Student: How does a binder grip a surface where acidic side chains lie right beside greasy ones? That is the problem at this largely helical site on phage tail assembly chaperone G from Macrococcus.

The target sequence is: MRKINLITDLEKGTKKEFTSSFTKGSLAMRALKIGKAFEDMPEGVTPDIELIDELADVVAESYNGQFTKEEMLDGIDAPELFEILMEQLQSIFAKKEVSDTTKDFLDKKNK

The starting nanobody is: QVQLVESGGGLVQPGRSLRLSCAASGYTLILQRLAWYRQAPGKQRELVASIKSSGSADYADSVKGRFTISRDNGKNTVYLQMNSLKPEDTAVYYCNVHLMGYWGQGTQVTVSS

The two are predicted to dock like this:
Amino acid sequence: MRKINLITDLEKGTKKEFTSSFTKGSLAMRALKIGKAFEDMPEGVTPDIELIDELADVVAESYNGQFTKEEMLDGIDAPELFEILMEQLQSIFAKKEVSDTTKDFLDKKNK
Amino acid sequence: QVQLVESGGGLVQPGRSLRLSCAASGYTLILQRLAWYRQAPGKQRELVASIKSSGSADYADSVKGRFTISRDNGKNTVYLQMNSLKPEDTAVYYCNVHLMGYWGQGTQVTVSS
Repeated sequence: MRKINLITDLEKGTKKEFTSSFTKGSLAMRALKIGKAFEDMPEGVTPDIELIDELADVVAESYNGQFTKEEMLDGIDAPELFEILMEQLQSIFAKKEVSDTTKDFLDKKNK
Repeated sequence: QVQLVESGGGLVQPGRSLRLSCAASGYTLILQRLAWYRQAPGKQRELVASIKSSGSADYADSVKGRFTISRDNGKNTVYLQMNSLKPEDTAVYYCNVHLMGYWGQGTQVTVSS
């Protein structure tokens, strides 16, 4: 299960955790193209702002309308933005974690 | 928090082998180019090997044919197999995630008689 923590009310300092359990295959294909573009960048090159903007689009869409792209971008402290977006991109392709109950069952079975 | 932990360094005689490992925690290494760098005393850090998510690897000329980089996404780990070690390979070895500020603490490799 994927999750992101965003500031949702700057005046009150409210933070909220959003979760996503499903990502459309078409969005995953866009994420792959973006990931390859970053992977192919030479060492020491600053990422293109348009590529970062496309990354933000994909990450926001992967949360299925729970917030807008603008709300996401405004909910992340600027020094952390790129690292959080890249972590979110990677999480689209990570194996889903099993539930805590399922993990406990599997651990007992393997012992 | 993201951590990279290198291991497998040591003191070995010329011609011997070592295998370095770099395990990541707090981060999933799937679509990232991963690399090993090294830095000898008084020298600049240099790229040793890199590997893309596809498995495509690149090597510095000085290590081609002797070193092999590999990755195991299931263990969230990248490896550097170092064969036919030479005194010139003496350095601190670091792993790195491309474009991210994630570096390990380094592991010392010393090749000496």

Tutor: It has to cover the hydrophobic groups while offering partners to the polar ones. Every structure and binding outcome we discuss is a computed prediction, with nothing measured. Residues are numbered sequentially along each chain, without an antibody numbering scheme. Each mutant is compared with the parent, the best design so far.

Student: What do the binder swaps L31V and Q32W do in CDR1?

Tutor: Predicted affinity is about unchanged, so the parent stays. Binder L31 touches target L32, Q90 and F93, and its backbone hydrogen-bonds to Q90; valine reaches only target L32 and G35. At binder position 32, tryptophan trades glutamine's contact with target Q90 for a backbone hydrogen bond to target E39. Gains and losses may cancel.

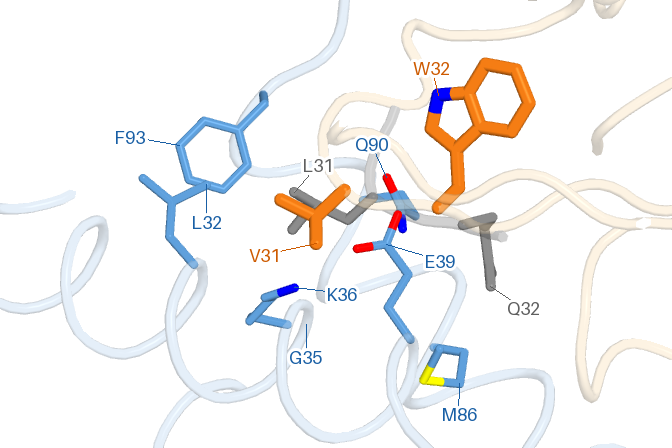
L31V and Q32W near target L32, G35, E39 and Q90, with old side chains gray, new ones orange and target residues blue. Throughout, dashed lines are the polar contacts of just the one model drawn; some don't hold up in repeat predictions, and the text doesn't count them.

Student: And I30L in CDR1 with K52T in CDR2?

Tutor: The calculation has no real preference, and neither swap is kept. Leucine still rests against target F93 but lacks isoleucine's backbone hydrogen bond to target Q90. Threonine keeps lysine's contact with target E39 while giving up the salt bridge to target D40. The contacts don't explain why these losses cost so little.

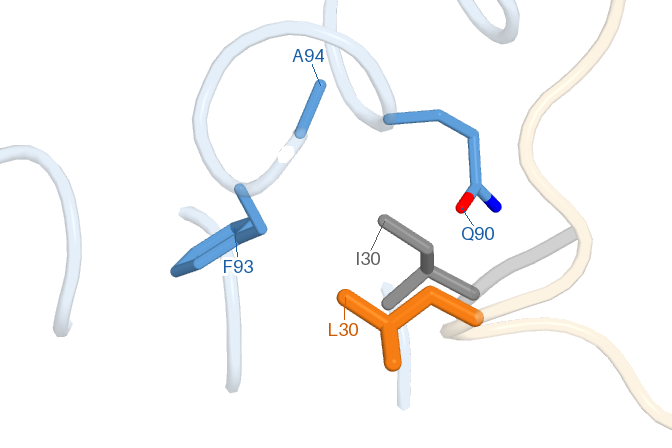
I30L beside target Q90, F93 and A94.

Student: What about S53H in CDR2 with L99Y in CDR3?

Tutor: Predicted affinity decreases. Histidine keeps the backbone hydrogen bond to target E39 but loses the one from serine's hydroxyl. Tyrosine retains leucine's contacts with target F38 and M41, adds P47 and F82, and bonds to the backbone of V45. Elsewhere, binder L31, H98 and M100 each lose a contact, so either swap could be responsible.

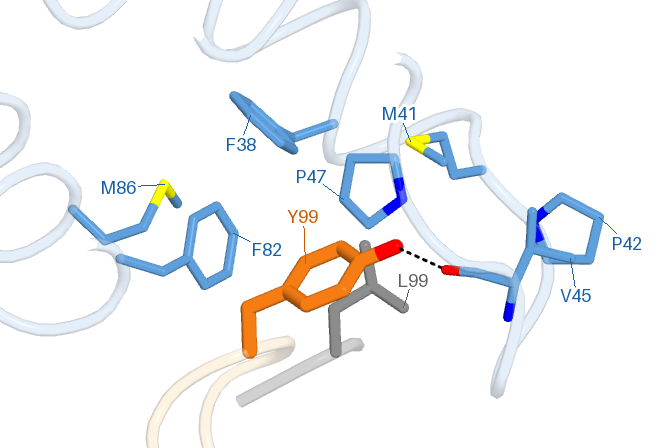
L99Y among target F38, M41, V45, P47 and F82.

Student: Suppose L31Y is paired with S53N.

Tutor: That mutant is strongly disfavored by the calculation. In the parent, these positions hold target L32, Q90 and F93 on one side and target E39 on the other. The mutant cannot be placed reliably, so there are no new contacts to interpret.

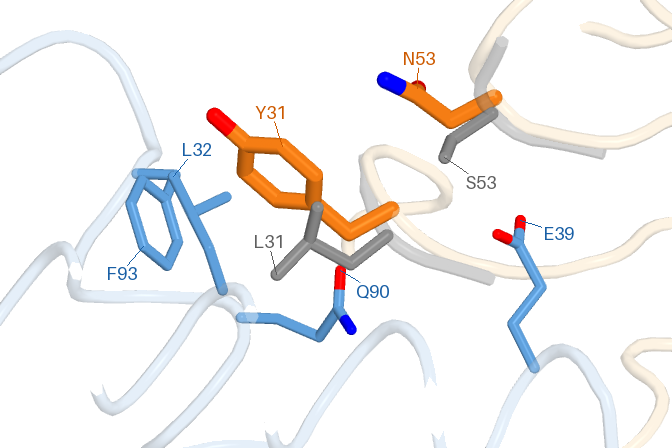
L31Y and S53N laid onto the parent's pose, near target L32, E39, Q90 and F93.

Student: How do I30V and R33I fare, both in CDR1?

Tutor: Predicted affinity falls steeply, and no dependable binding arrangement emerges. In the parent, binder I30 contacts target Q90 and F93, while binder R33 hydrogen-bonds to the backbone of target E39 and M41. An isoleucine side chain cannot donate those bonds, which makes R33I a plausible cause, though it is not isolated here.

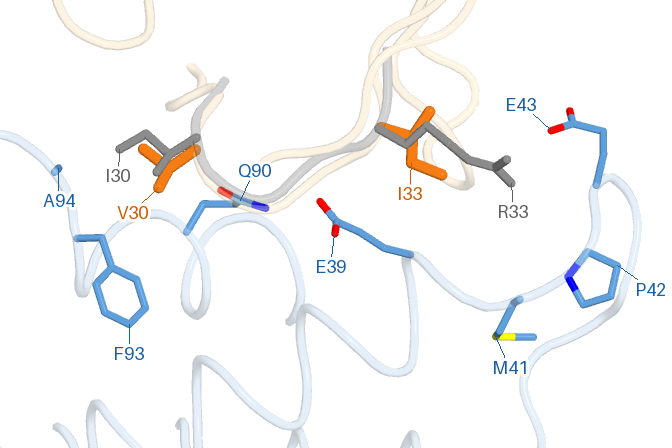
I30V and R33I with target E39, M41, Q90 and F93.

Student: What happens with Q32L and the CDR3 swap M100L?

Tutor: The mutant roughly ties in silico, leaving the parent in place. Leucine at binder position 32 keeps the contact with target Q90 and adds M86. At position 100, leucine covers target F82 and M86 as methionine does, but misses E83. Binder L99 also loses target M41.

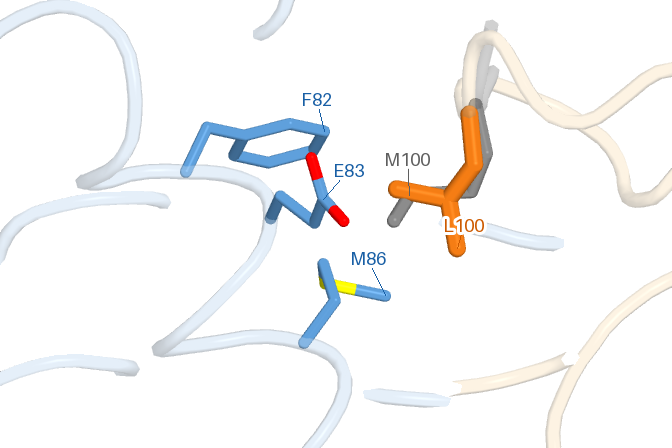
M100L beside target F82, E83 and M86.

Student: And two serines in CDR1, T28S and Q32S?

Tutor: Predicted affinity increases, and this mutant becomes the parent. Binder S32 hydrogen-bonds to target Q90, where glutamine merely leaned against it. Binder S28 gives up threonine's contact with target A94 and only grazes Q90. Meanwhile binder L31 shifts from target L32 to L89, and binder Y102 loses its bond to target E87. A short hydroxyl meeting the target's amide may explain the gain, though both swaps arrive together.

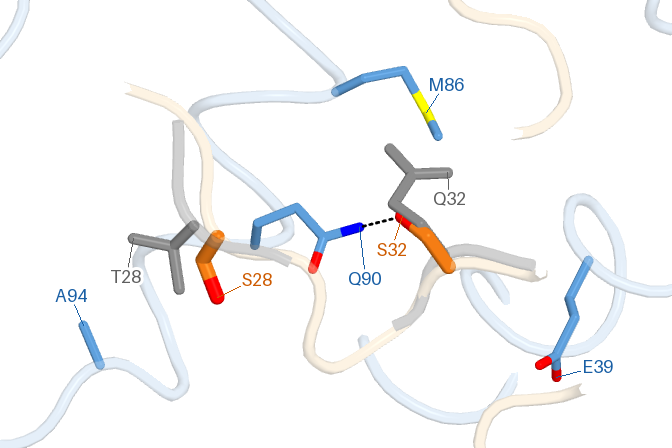
Q32S and T28S near target E39, M86, Q90 and A94.

Student: From that parent, what do S28L and K52R give?

Tutor: They outperform it in silico, and both are carried forward. Leucine lies against target Q90 and A94, which serine could scarcely cover. Arginine preserves lysine's salt bridge to target D40; it no longer rests on target E39, but binder R33 now does. Added nonpolar coverage, the broader charged group, or both could help.

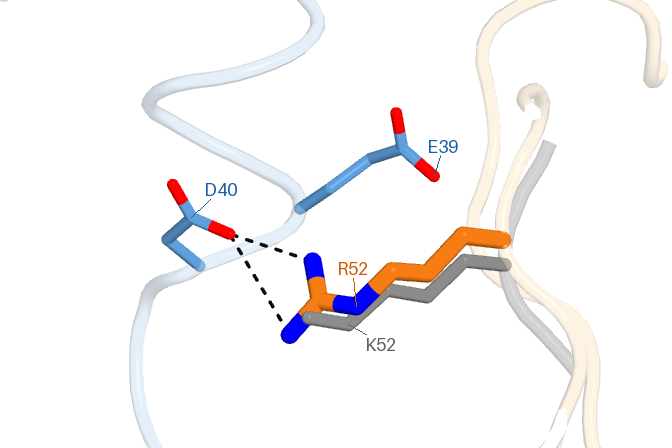
K52R beside target E39 and D40.

Student: What about H98V and L99F, neighbors in CDR3?

Tutor: Predicted affinity falls sharply. Binder H98 touches target E39 and E43 and hydrogen-bonds to E43 and the backbone of M41, whereas valine makes no lasting contact. Phenylalanine keeps leucine's contacts with target F38, M41 and F82 and adds P47. Losing histidine's polar network seems the likelier cause, but both mutants with an aromatic at position 99 underperform, so the ring may contribute.

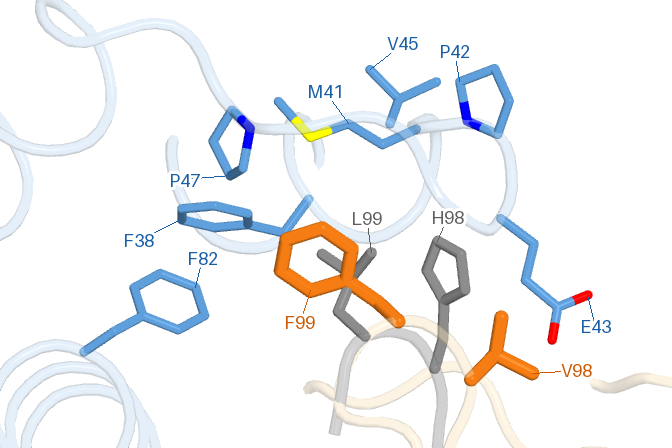
H98V and L99F near target F38, M41, E43, P47 and F82.

Student: What does L31Y do on its own?

Tutor: It underperforms by a wide margin in silico. Tyrosine keeps target F93 and the backbone bond to Q90, but leans on target L32 in place of L89 and Q90. Next door, binder I30 loses its hold on both target Q90 and F93. The ring may be too bulky to fit without displacing the loop.

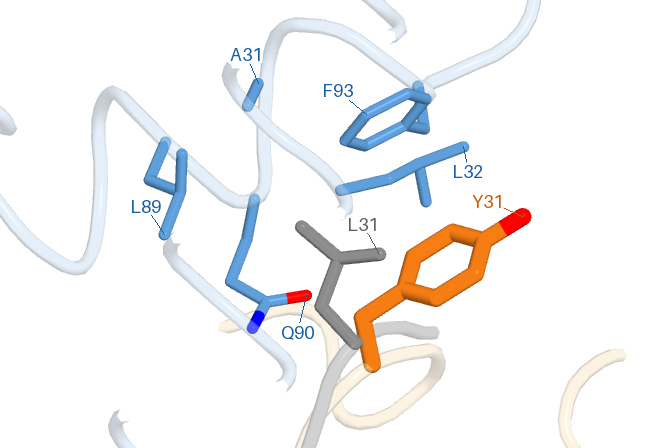
L31Y among target A31, L32, L89, Q90 and F93.

Student: And S32A alone?

Tutor: Predicted affinity decreases. Alanine is serine without the hydroxyl, so the hydrogen bond to target Q90 disappears, leaving only faint contact with target E39 and Q90. Binder Y102 regains its bond to target E87, but that does not make up the difference. This single swap suggests that the serine hydroxyl matters.

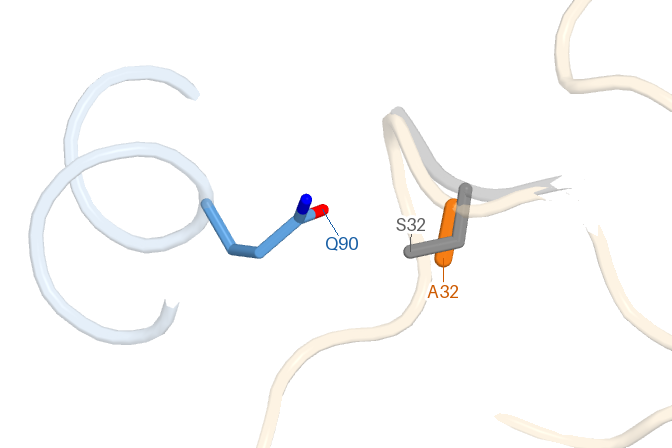
S32A beside target Q90.

Student: How does L31R compare with the parent?

Tutor: The calculation disfavors it heavily and finds no trustworthy placement. The parent's leucine sits against target L89, Q90 and F93. Putting a long, charged side chain into that mostly nonpolar spot is probably costly, because it must shed water without gaining a suitable partner.

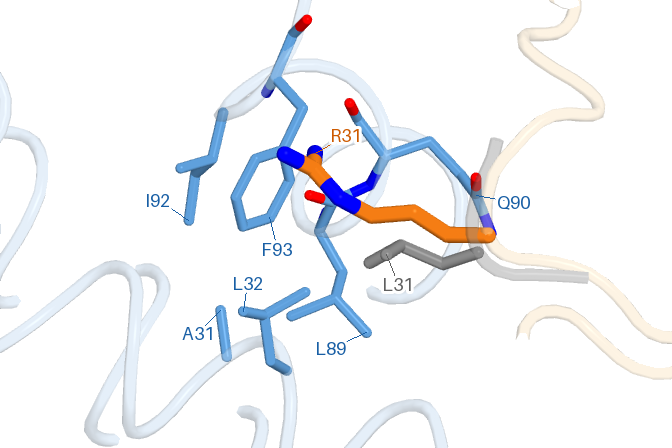
L31R laid onto the parent's pose, near target L32, L89, Q90 and F93.

Student: What comes of L28T together with S53R?

Tutor: A large decrease in predicted affinity. Threonine keeps target A94 but drops leucine's contact with Q90. Arginine keeps the backbone bond to target E39 and reaches the backbone of target L32, yet loses serine's side-chain bond to E39. Binder I30 also loses its bond to target Q90, although binder Y27 and Y102 gain hydrogen bonds. Every replacement of S53 so far underperforms, but always alongside another swap.

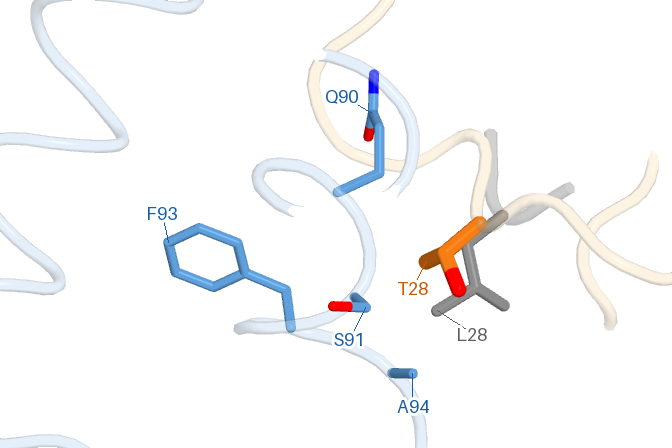
L28T near target Q90, S91, F93 and A94.

Student: What about Y102H in CDR3?

Tutor: Predicted affinity holds about steady, and tyrosine stays. Histidine both touches and hydrogen-bonds to target E83, just as tyrosine does, so either polar ring seems adequate. New contacts from binder V2 to target E83 and from binder Y27 to target Q90 bring no clear advantage.

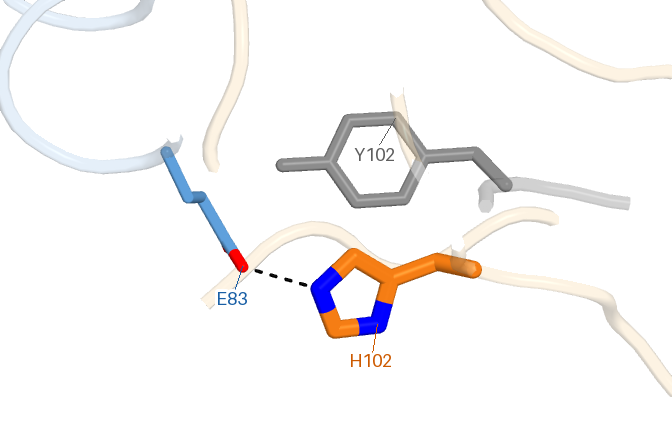
Y102H beside target E83.

Student: And S32K?

Tutor: It greatly underperforms in silico, with no reliable model of the complex. Lysine replaces the short hydroxyl that bonds to target Q90 with a long, charged chain. Size alone is a doubtful explanation, since tryptophan and leucine are tolerated here in earlier pairs. The charge may be poorly accommodated, even on a target this acidic.

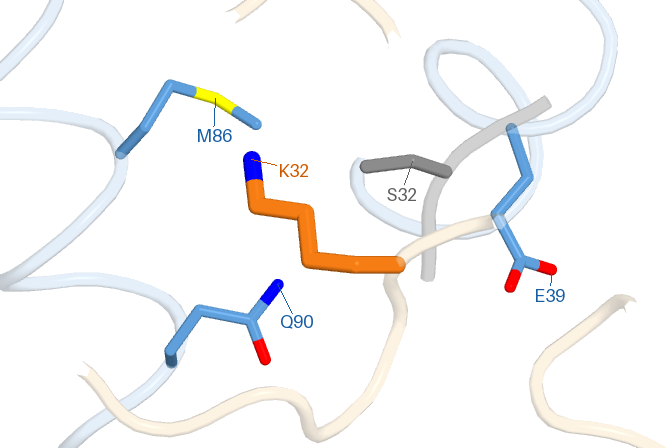
S32K with target E39, M86 and Q90.

Student: What does L31I do?

Tutor: Predicted affinity rises, making this the new parent. Isoleucine keeps target F93 and the backbone bond to Q90, while its packing moves from target L89 and Q90 to L32 and G35. Binder R33 gains a backbone bond to target E39, and binder L28 loses touch with target Q90. The two side chains are isomers, so the benefit presumably comes from shape: branching nearer the backbone may fit better beside the target's glycine.

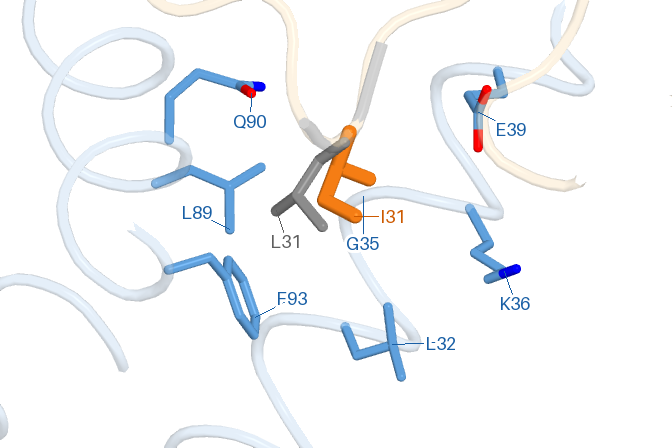
L31I among target L32, G35, L89, Q90 and F93.

Student: How about I30V with Y102W?

Tutor: The calculation rates them about level with the parent, so neither is adopted. Valine reproduces isoleucine's contact with target F93 and its backbone bond to Q90. Tryptophan still lies against target E83 but lacks tyrosine's hydrogen bond. Valine's tolerance here also points toward R33I as the trouble in the earlier pair, although the parent differs.

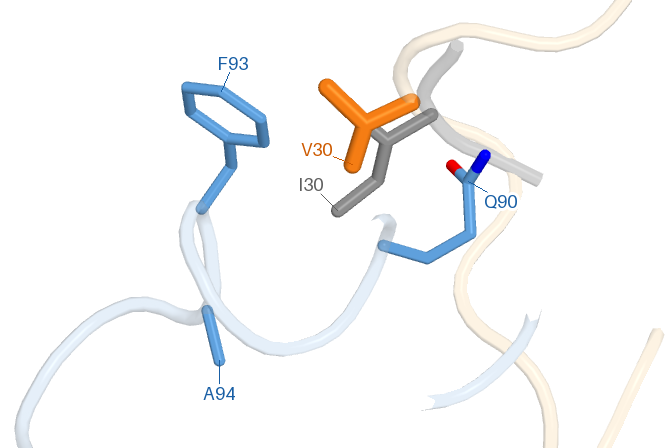
I30V beside target Q90, F93 and A94.

Student: What follows from R52T and M100L together?

Tutor: Predicted affinity falls a long way. Threonine loses the salt bridge to target D40 and hardly reaches E39, while leucine keeps target F82 and M86 but loses E83. Each of these residues appears in an earlier mutant that ties with its parent. The losses may compound, or this parent may depend more on those contacts; the pair cannot tell us which.

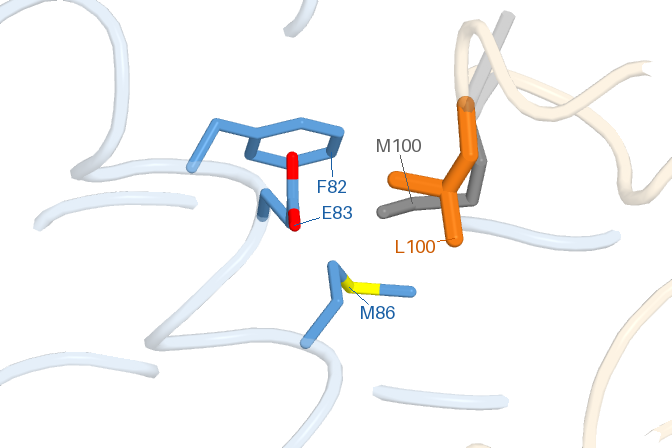
M100L against target F82, E83 and M86.

Student: And I31F?

Tutor: It is strongly disfavored by the calculation. Phenylalanine touches target L32, G35 and F93 as isoleucine does, and adds Q90, but binder positions 30 and 31 both lose their backbone bonds to that glutamine. Binder R33 loses part of its hold on target E39, and binder R52 ends up near the like charge of target K36. As with tyrosine, a ring seems to push the loop out of position.

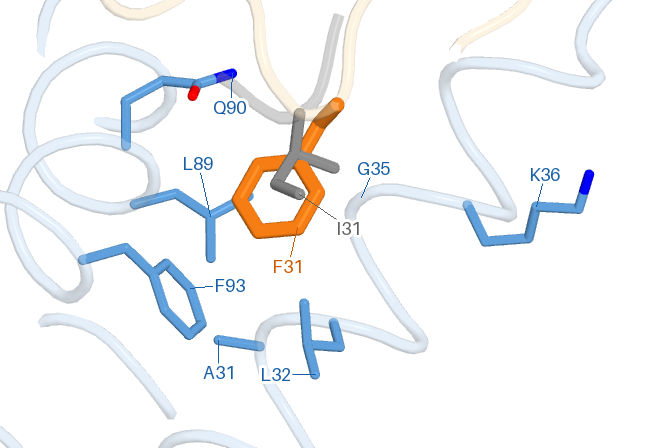
I31F among target L32, G35, K36, Q90 and F93.

Student: Which design comes out best overall?

Tutor: The one carrying T28L, L31I, Q32S and K52R relative to the start. Its predicted affinity is far higher than the starting nanobody's, though the modelled interface is only moderately confident.

Its sequence is: QVQLVESGGGLVQPGRSLRLSCAASGYLLIISRLAWYRQAPGKQRELVASIRSSGSADYADSVKGRFTISRDNGKNTVYLQMNSLKPEDTAVYYCNVHLMGYWGQGTQVTVSS

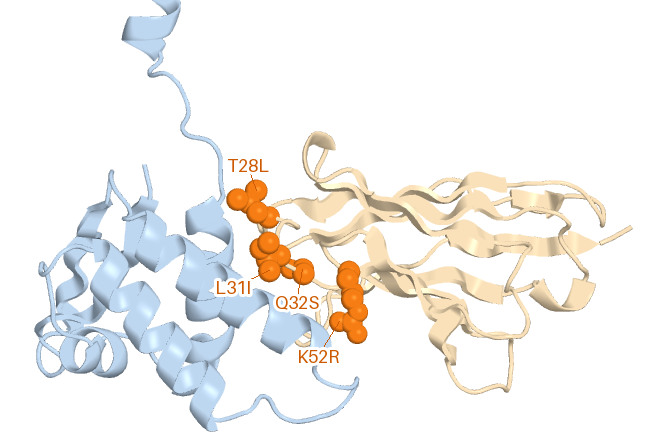
The whole final complex, with the target pale blue, the binder pale orange and side chains that differ from the start as orange spheres.

Student: So what does this target want from a binder?

Tutor: The predictions favor a CDR1 fitted closely around target Q90 and F93. The clearest evidence comes from single swaps: binder position 31 wants a branched aliphatic side chain, preferably isoleucine, and position 32 benefits from serine's hydroxyl. Positions 30 and 31 also bond to target Q90 through their backbones, and isoleucine, leucine or valine appears acceptable at 30. Leucine at 28 is favored in combination with arginine at 52.

Along the acidic stretch from target E39 to E43, the predictions favor well-placed polar partners: binder R33 and H98 for the target's backbone, S53 for target E39, and R52 for target D40. That evidence comes from paired swaps, so individual credit is less certain. In CDR3, binder L99 and M100 cover target F38, M41, F82 and M86, while position 102 accepts several aromatic rings.

The calculation disfavors aromatic rings or arginine at binder position 31, lysine or alanine at 32, and the pairs that remove R33, S53, H98 or R52. Extra bulk or positive charge is not enough here; the favored side chains fit their spot while leaving the neighboring hydrogen bonds largely intact.